Q: The target is an OsmC family protein from Acinetobacter baumannii: MVNTAQAQSTSTPYRVTLTDPSGHQWFADEPTDKGGQDTAPNPVQLLLSALGACTTITLEMYANHKGIKIEHVQVDLALNPNGDPEAGQNNIERKITLKGEFTEDQHKRLLCTRQISQNPYPIRVLPS

The starting minibinder is: QSALDEIRRFLISMSGGKGELTISREGNIYEFILRETINANDDDDDDDAAASLLAVIRKAPSFQ

The two are predicted to dock like this:
């Protein structure tokens, strides 16, 4: 099975109709300072939202597989939030906010979970 | 291992590039900030944001 989508221009500059084979419909546009009408997300935001949906769904599937109860998932995404990537690079930030009781080792996690790669922000757990 | 350690390892596995993960908590709310740098120079001549985001999406695990 192949995943496909269609994009079609409209009579409105930069407003694009998006569809899939099942008949779902959504839109893209540009902000007004770029000549659009700001009626829909821009293409970068659509890509960010696809990553956010993928992150949310995949995490929920994993948690279900492991028997971990997550009450709520929120993913906030940004492309180049600090504004200055090196040429040929992009920085992607995902802030994943989970609500749930992920208990039993909370008192020790701060000491054991830092330094995953190069971590400039120490891991913190505030007292509950 | 704890559920939090499982989630942490899973989020690290989602990284599409050189990544950093920070974790904070207040009560039952956990915040995981995953930062990734995607380098288009790995035999990819496309520098745009679309290529970077697609690379991360393609690395995301799939579960049933």
């Amino acid at each position: 099975m192949v995943n496909t989508a269609q994009a079609q221009s409209t009579s409105t500059p930069y407003r694009v109709t998006l569809t899939d084979p099942s008949g779902h419909q959504w839109f893209a546009d540009e902000p007004t300072d770029k000549g659009g009408q700001d009626t829909a997300p821009n293409p970068v935001q659509l890509l960010l939202s696809a990553l956010g949906a993928c992150t949310t769904i995949t995490l929920e599937m994993y948690a279900n597989h492991k028997g971990i109860k997550i009450e709520h998932v929120q993913v906030d995404l940004a492309l180049n939030p600090n504004g200055d990537p090196e040429a040929g690079q992009n920085n992607i930030e995902r802030k994943i906010t989970l609500k749930g009781e992920f208990t039993e080792d909370q008192h020790k996690r701060l000491l054991c979970t830092r330094q995953i790669s190069q971590n400039p922000y120490p891991i913190r757990v505030l007292p509950s | 291992q704890s559920a939090l350690d499982e989630i942490r390892r899973f989020l690290i596995s989602m990284s599409g590039g050189k990544g950093e993960l920070t974790i904070s908590r207040e009560g039952n709310i956990y915040e995981f900030i995953l930062r990734e740098t995607i380098n288009a120079n790995d035999d990819d001549d496309d520098d745009d944001a679309a290529a970077s985001l697609l690379a991360v999406i393609r690395k995301a695990p799939s579960f049933q």

A: All structures and binding effects here are predictions from modelled interfaces, not measurements.

Q: What happens when the binder has alanine in place of Ile23, methionine in place of Gly27, asparagine in place of Ala40 and valine in place of Asn41?

A: Predicted binding is greatly reduced. Ile23, on the first strand, rested against target Ile123, and Ala40 made a backbone hydrogen bond with target Gly88. The mutant cannot be placed reliably, so the cause is unclear.

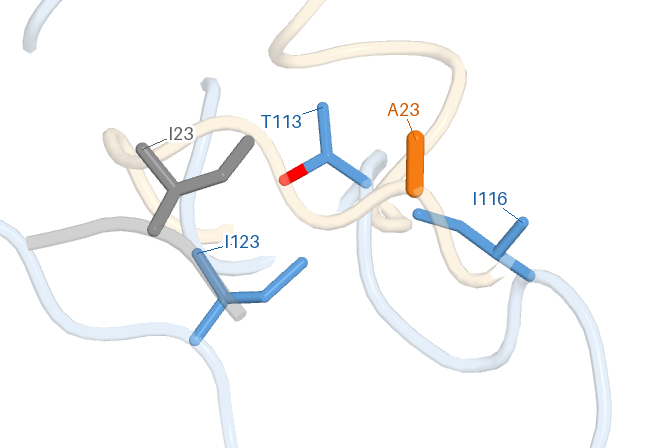
Alanine in place of Ile23, overlaid on the parent's pose near target Ile116 and Ile123, with old side chains gray, new ones orange and target residues blue. Each close-up shows one of several predicted models, with close polar atoms joined by dashes; only those that persist from model to model count as bonds in the text.

Q: And glutamine in place of both Leu4 and Arg8, valine in place of Ala50 and aspartate in place of Leu53?

A: This mutant is far less likely to bind, by the model. Leu53, on the second helix, nestled against target Leu47, Leu48 and Ile92. Aspartate keeps only Leu47, and the binder shifts. A charge probably suits this oily patch poorly.

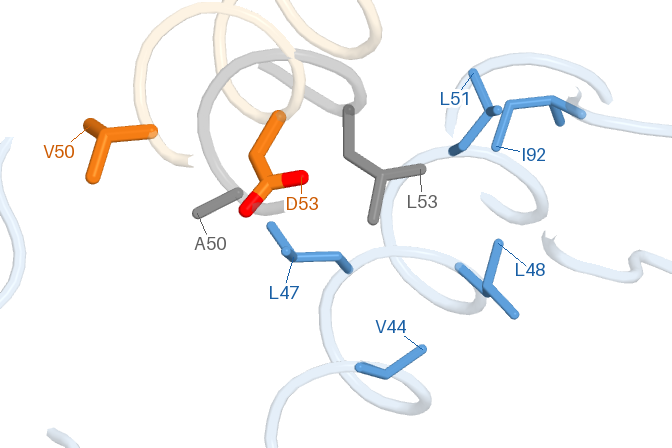
Aspartate in place of Leu53 and valine in place of Ala50, near target Leu47, Leu48 and Ile92.

Q: What about leucine in place of Ile7 and alanine in place of Leu21?

A: Predicted binding is essentially unchanged, so the parent sequence stays. In a shifted pose, position 7 on the first helix trades target Leu98 for Tyr62 and Ile70, keeping Ile68 and Phe102. Position 21 loses target Ile116, a contact that seems dispensable.

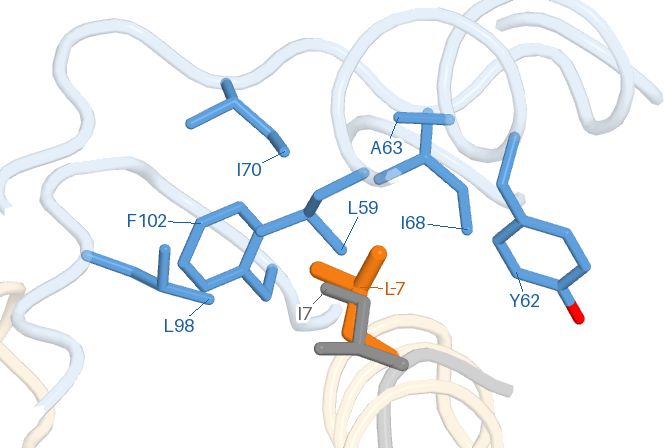
Leucine in place of Ile7, among target Tyr62, Ile68, Ile70, Leu98 and Phe102.

Q: Suppose we have threonine in place of Ser2, glutamate in place of Asp5, leucine in place of Phe32 and valine in place of Ile38?

A: Predicted binding is improved, and this becomes the parent sequence. Thr2 leans on target Thr103 instead of hydrogen bonding to Asp105, and binder Ala3 and Leu4 gain backbone bonds with target Phe102. Positions 32 and 38 keep their strand contacts, while position 5 has no stable partner. A better seated N-terminus may explain the gain.

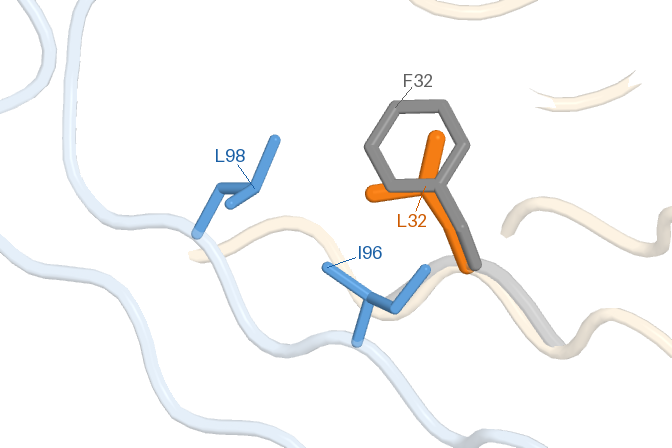
Leucine in place of Phe32, beside target Ile96 and Leu98.

Q: How about methionine in place of Arg25, tyrosine in place of Arg35, glutamate in place of Asp48 and leucine in place of Pro61?

A: The set is predicted to diminish binding. On the second strand, Tyr35 reaches target Pro81, Asn82 and Asn91 but forfeits arginine's salt bridge to Glu93. Position 61 moves from target Thr58 to Cys54. The binder's N-terminal bonds with target Phe102 also disappear, so the losses may outweigh the gains.

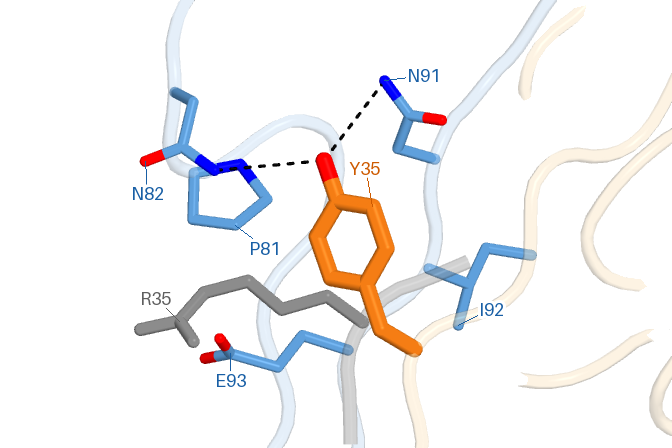
Tyrosine in place of Arg35, near target Pro81, Asn82, Asn91 and Glu93.

Q: And aspartate in place of Arg9 with glutamate in place of Asp46?

A: Predicted binding is reduced. Neither position holds a lasting contact, before or after. Binder Ala3 loses target Phe102, but the contacts don't reveal why.

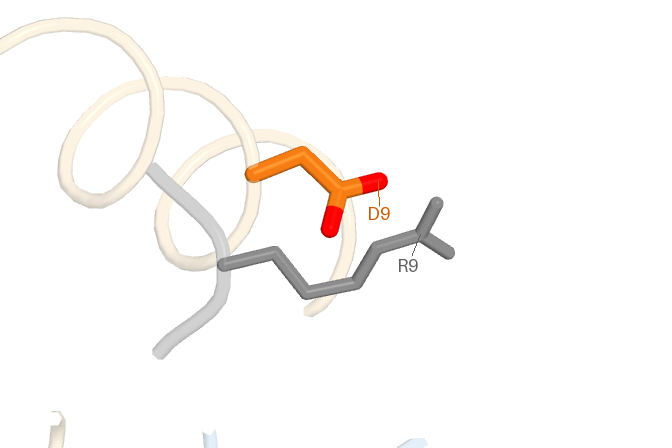
Aspartate in place of Arg9, with no target residue close enough to draw.

Q: What of lysine in place of Gln1, tyrosine in place of Leu34, asparagine in place of Val38 and tyrosine in place of Phe63?

A: By the model, the mutant is much less likely to bind, and its position is uncertain. Leu34 and Val38 paired with the target's strand at Arg94 and Asn90, while Phe63 lay against target Thr58 and Met61. No single swap can be blamed.

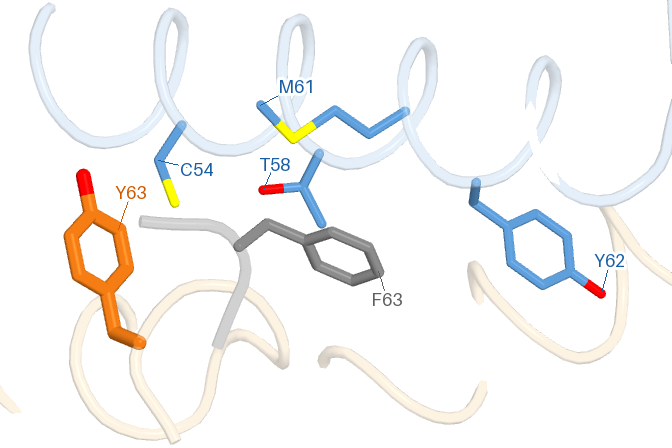
Tyrosine in place of Phe63, overlaid on the parent's pose near target Thr58 and Met61.

Q: Consider serine in place of Thr2, glutamine in place of Glu31, isoleucine in place of Val38 and valine in place of Ala40.

A: These swaps are predicted to diminish binding. Serine, lacking threonine's methyl group, leaves target Thr103, and Gln31 gives up glutamate's contact with target Lys95. Either could matter, as positions 38 and 40 keep their backbone bonds.

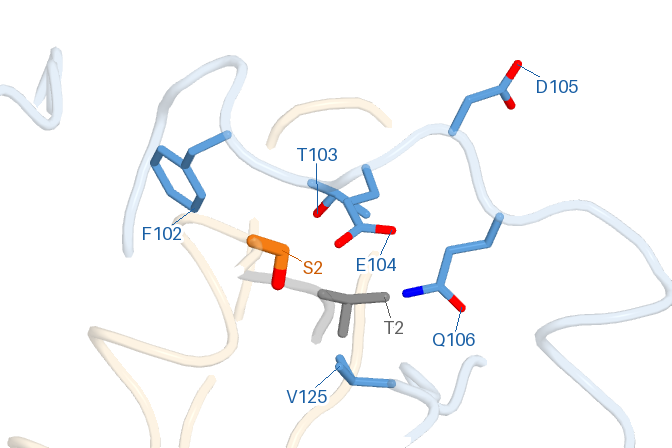
Serine in place of Thr2, near target Thr103 and Glu104.

Q: What follows from valine in place of Phe10, leucine in place of Glu36, valine in place of Ser52 and asparagine in place of Pro61?

A: Predicted binding is sharply reduced, with no dependable pose. Phe10 covered target Thr58, Leu59 and Tyr62, Glu36 formed a salt bridge with target Arg94, and Ser52 hydrogen bonded to target Asn90. Valine is much smaller than phenylalanine, and neither leucine nor valine can make those polar bonds, so several causes are plausible.

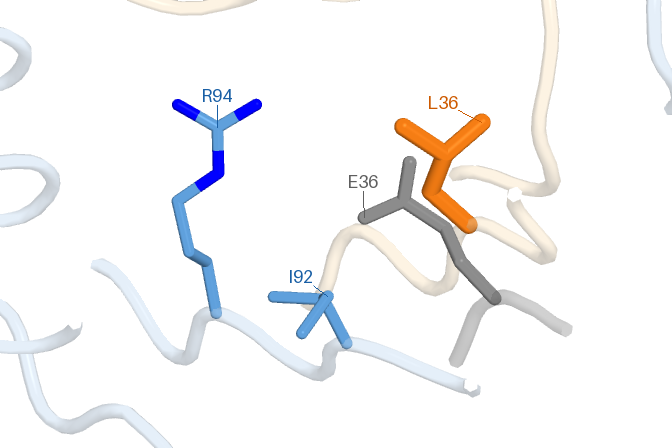
Leucine in place of Glu36, beside target Ile92 and Arg94.

Q: And tyrosine in place of Leu4, glutamate in place of Ile7, valine in place of Phe10 and leucine in place of Ala50?

A: The combination is predicted to diminish binding severely. The binder moves, and positions 4, 7 and 10 all leave their target partners, including Tyr62, Leu98 and Phe102. Leu50 touches target Leu47, but the first helix probably needs its hydrophobic face intact.

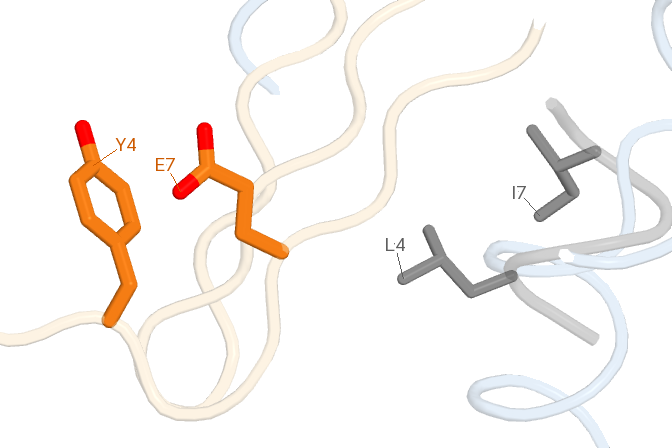
Glutamate in place of Ile7 and tyrosine in place of Leu4, with the old binder overlaid on the new pose and no target residue close enough to draw.

Q: What about methionine in place of Glu6, isoleucine in place of Leu53, aspartate in place of Ala60 and leucine in place of Pro61?

A: This mutant is more likely to bind, by the model, and becomes the parent sequence. Alanine only grazed target Cys54, whereas Asp60 hydrogen bonds to target Thr55 and forms a salt bridge with Arg94. Met6 loses a salt bridge to target Lys66 but lies against it and reaches Gln106. Ile53 keeps target Leu47 and Leu48, though not Ile92. Leu61 meets target Cys54, as it did in a less favorable mutant, so its contribution is uncertain.

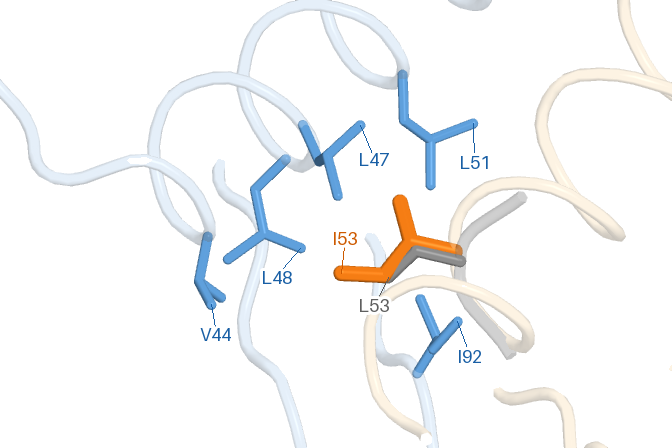
Isoleucine in place of Leu53, near target Leu47, Leu48 and Ile92.

Q: How does the binder fare with alanine in place of Ile29 and asparagine in place of Ile33?

A: Predicted binding is greatly reduced. Ala29 still touches target Lys99. Asn33 hydrogen bonds to target Glu93 but loses Lys95, and several contacts at the binder's N-terminus vanish. Isoleucine favors strands, so removing two may weaken this one.

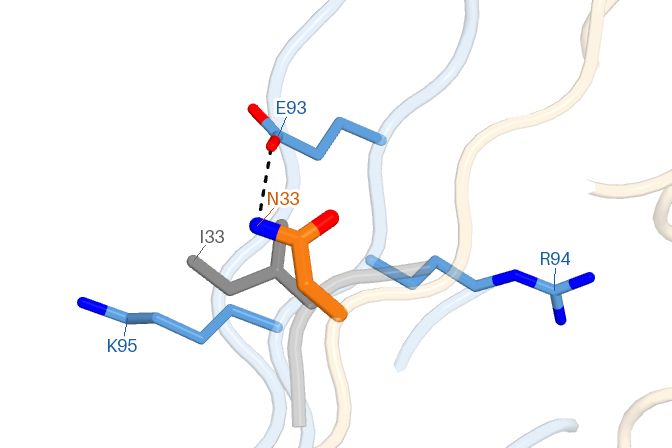
Asparagine in place of Ile33, beside target Glu93 and Lys95.

Q: Take tyrosine in place of Phe10, methionine in place of Asn28, valine in place of Leu34 and arginine in place of Asp45.

A: The model makes this mutant far less likely to bind. Tyr10 keeps phenylalanine's partners, and loop position 45 still has none. Met28 trades target Lys99 for Glu101, while the shorter Val34 no longer presses against target Arg94. The binder's N-terminus loosens too, leaving the cause unresolved.

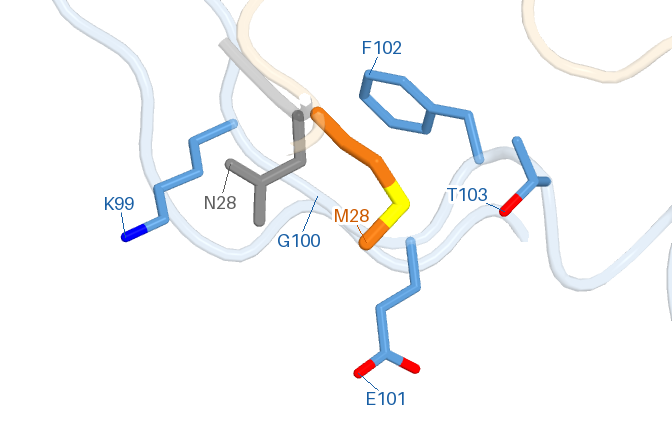
Methionine in place of Asn28, near target Lys99, Gly100 and Glu101.

Q: And leucine in place of Val38 with glutamate in place of Asp60?

A: Predicted binding is about the same, and the parent sequence stands. Leu38 adds contact with target Ile92. Glu60 drops target Cys54 but keeps the bonds to Thr55 and Arg94, so a longer acid seems tolerated.

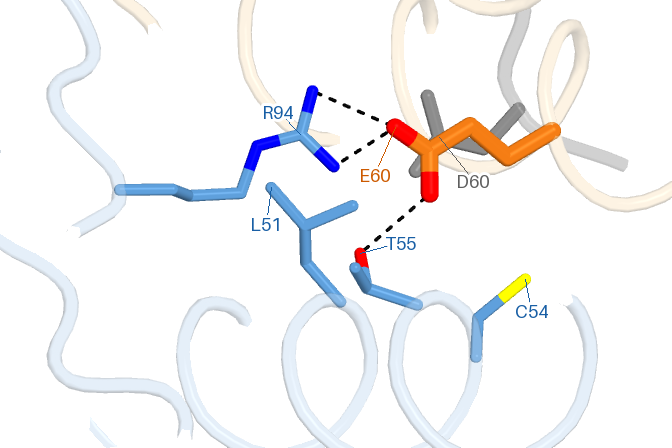
Glutamate in place of Asp60, near target Cys54, Thr55 and Arg94.

Q: What about alanine in place of Leu34 and glutamine in place of Arg35?

A: The pair is predicted to diminish binding greatly. Ala34 keeps its backbone bond to target Arg94 but loses the side-chain packing. Gln35 offers target Glu93 a neutral hydrogen bond instead of a salt bridge. N-terminal contacts also go, yet the result suggests that backbone pairing alone is not enough.

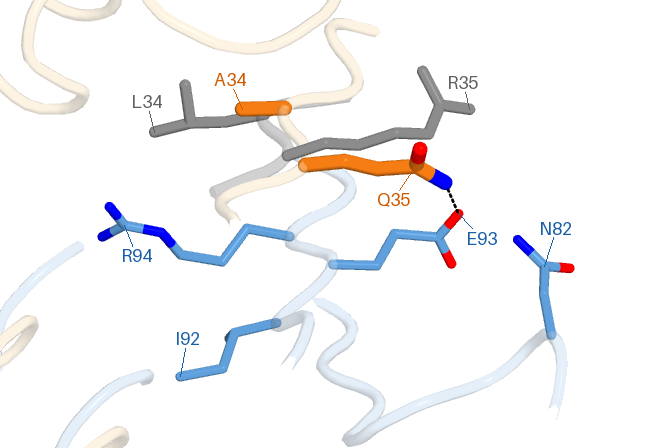
Alanine in place of Leu34 and glutamine in place of Arg35, beside target Glu93 and Arg94.

Q: And glutamine in place of Glu36 with threonine in place of Asp60?

A: Together they are predicted to boost binding, giving a new parent sequence. Both positions exchange salt bridges with target Arg94 for hydrogen bonds, and Thr60 keeps target Cys54 while losing Thr55. Neutral groups may cost less to bury than two acids sharing one arginine.

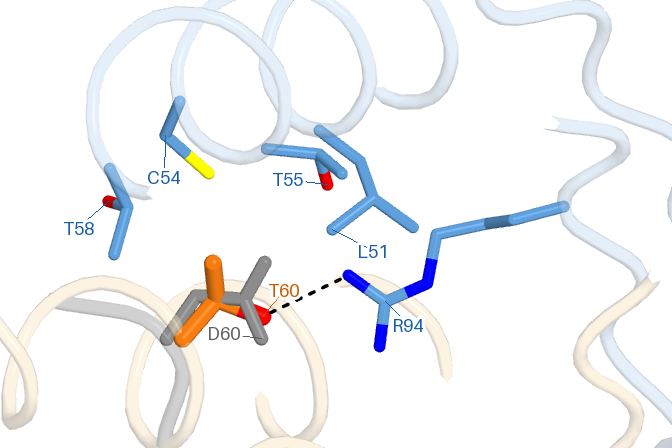
Threonine in place of Asp60, near target Cys54, Thr55 and Arg94.

Q: What happens with glutamine in place of Tyr30, valine in place of Ile33, glutamate in place of Gln36 and leucine in place of Ala40?

A: Predicted binding is much reduced. Without tyrosine's ring, position 30 loses target Thr103, and the binder's N-terminal bonds with target Phe102 disappear. Val33 keeps its partners, and Leu40 retains only its backbone bond to target Gly88. Glu36 regains its salt bridge, which fails to rescue the mutant.

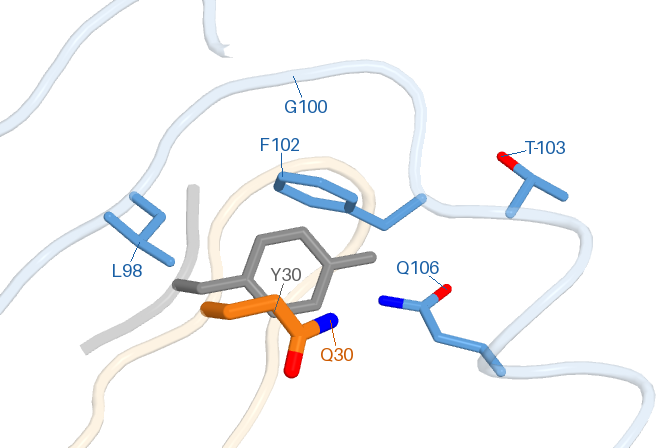
Glutamine in place of Tyr30, near target Leu98, Phe102 and Thr103.

Q: Which design is best overall?

A: The parent sequence with Gln36 and Thr60, whose predicted binding is greatly improved over the start: QTALEMIRRFLISMSGGKGELTISREGNIYELILRQTVNANDDDDDDDAAASILAVIRKTLSFQ

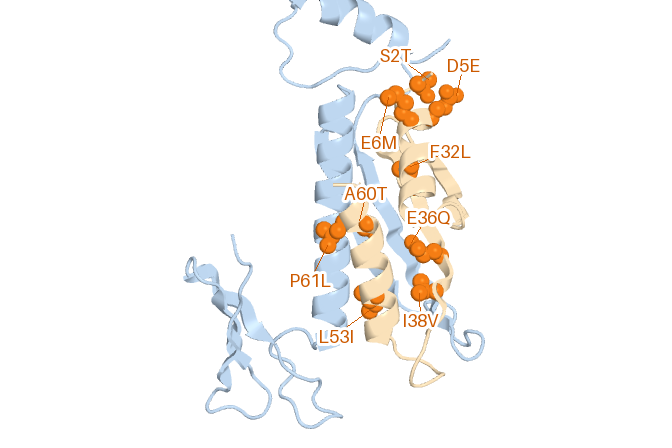
The final complex, with the target pale blue, the binder pale orange and side chains that differ from the start as orange spheres.

Q: What does this target want from a binder?

A: The predictions favor a strand, around binder positions 28 to 40, paired with the target from Gly100 to Gly88. It carries Tyr30 beside target Phe102, hydrophobic Ile33 and Leu34, and Arg35 facing target Glu93. On the helices, they favor aliphatic side chains at 7 and 53, phenylalanine at 10 and serine at 52, with Thr2 at an N-terminus seated against target Phe102 and Thr103. Neutral hydrogen-bonding groups at 36 and 60 suit target Arg94.

The predictions disfavor charges at binder positions 7 and 53, smaller side chains at 10, 30 or 34, and loosening the N-terminus. Because swaps always came in groups, each of these preferences is an inference.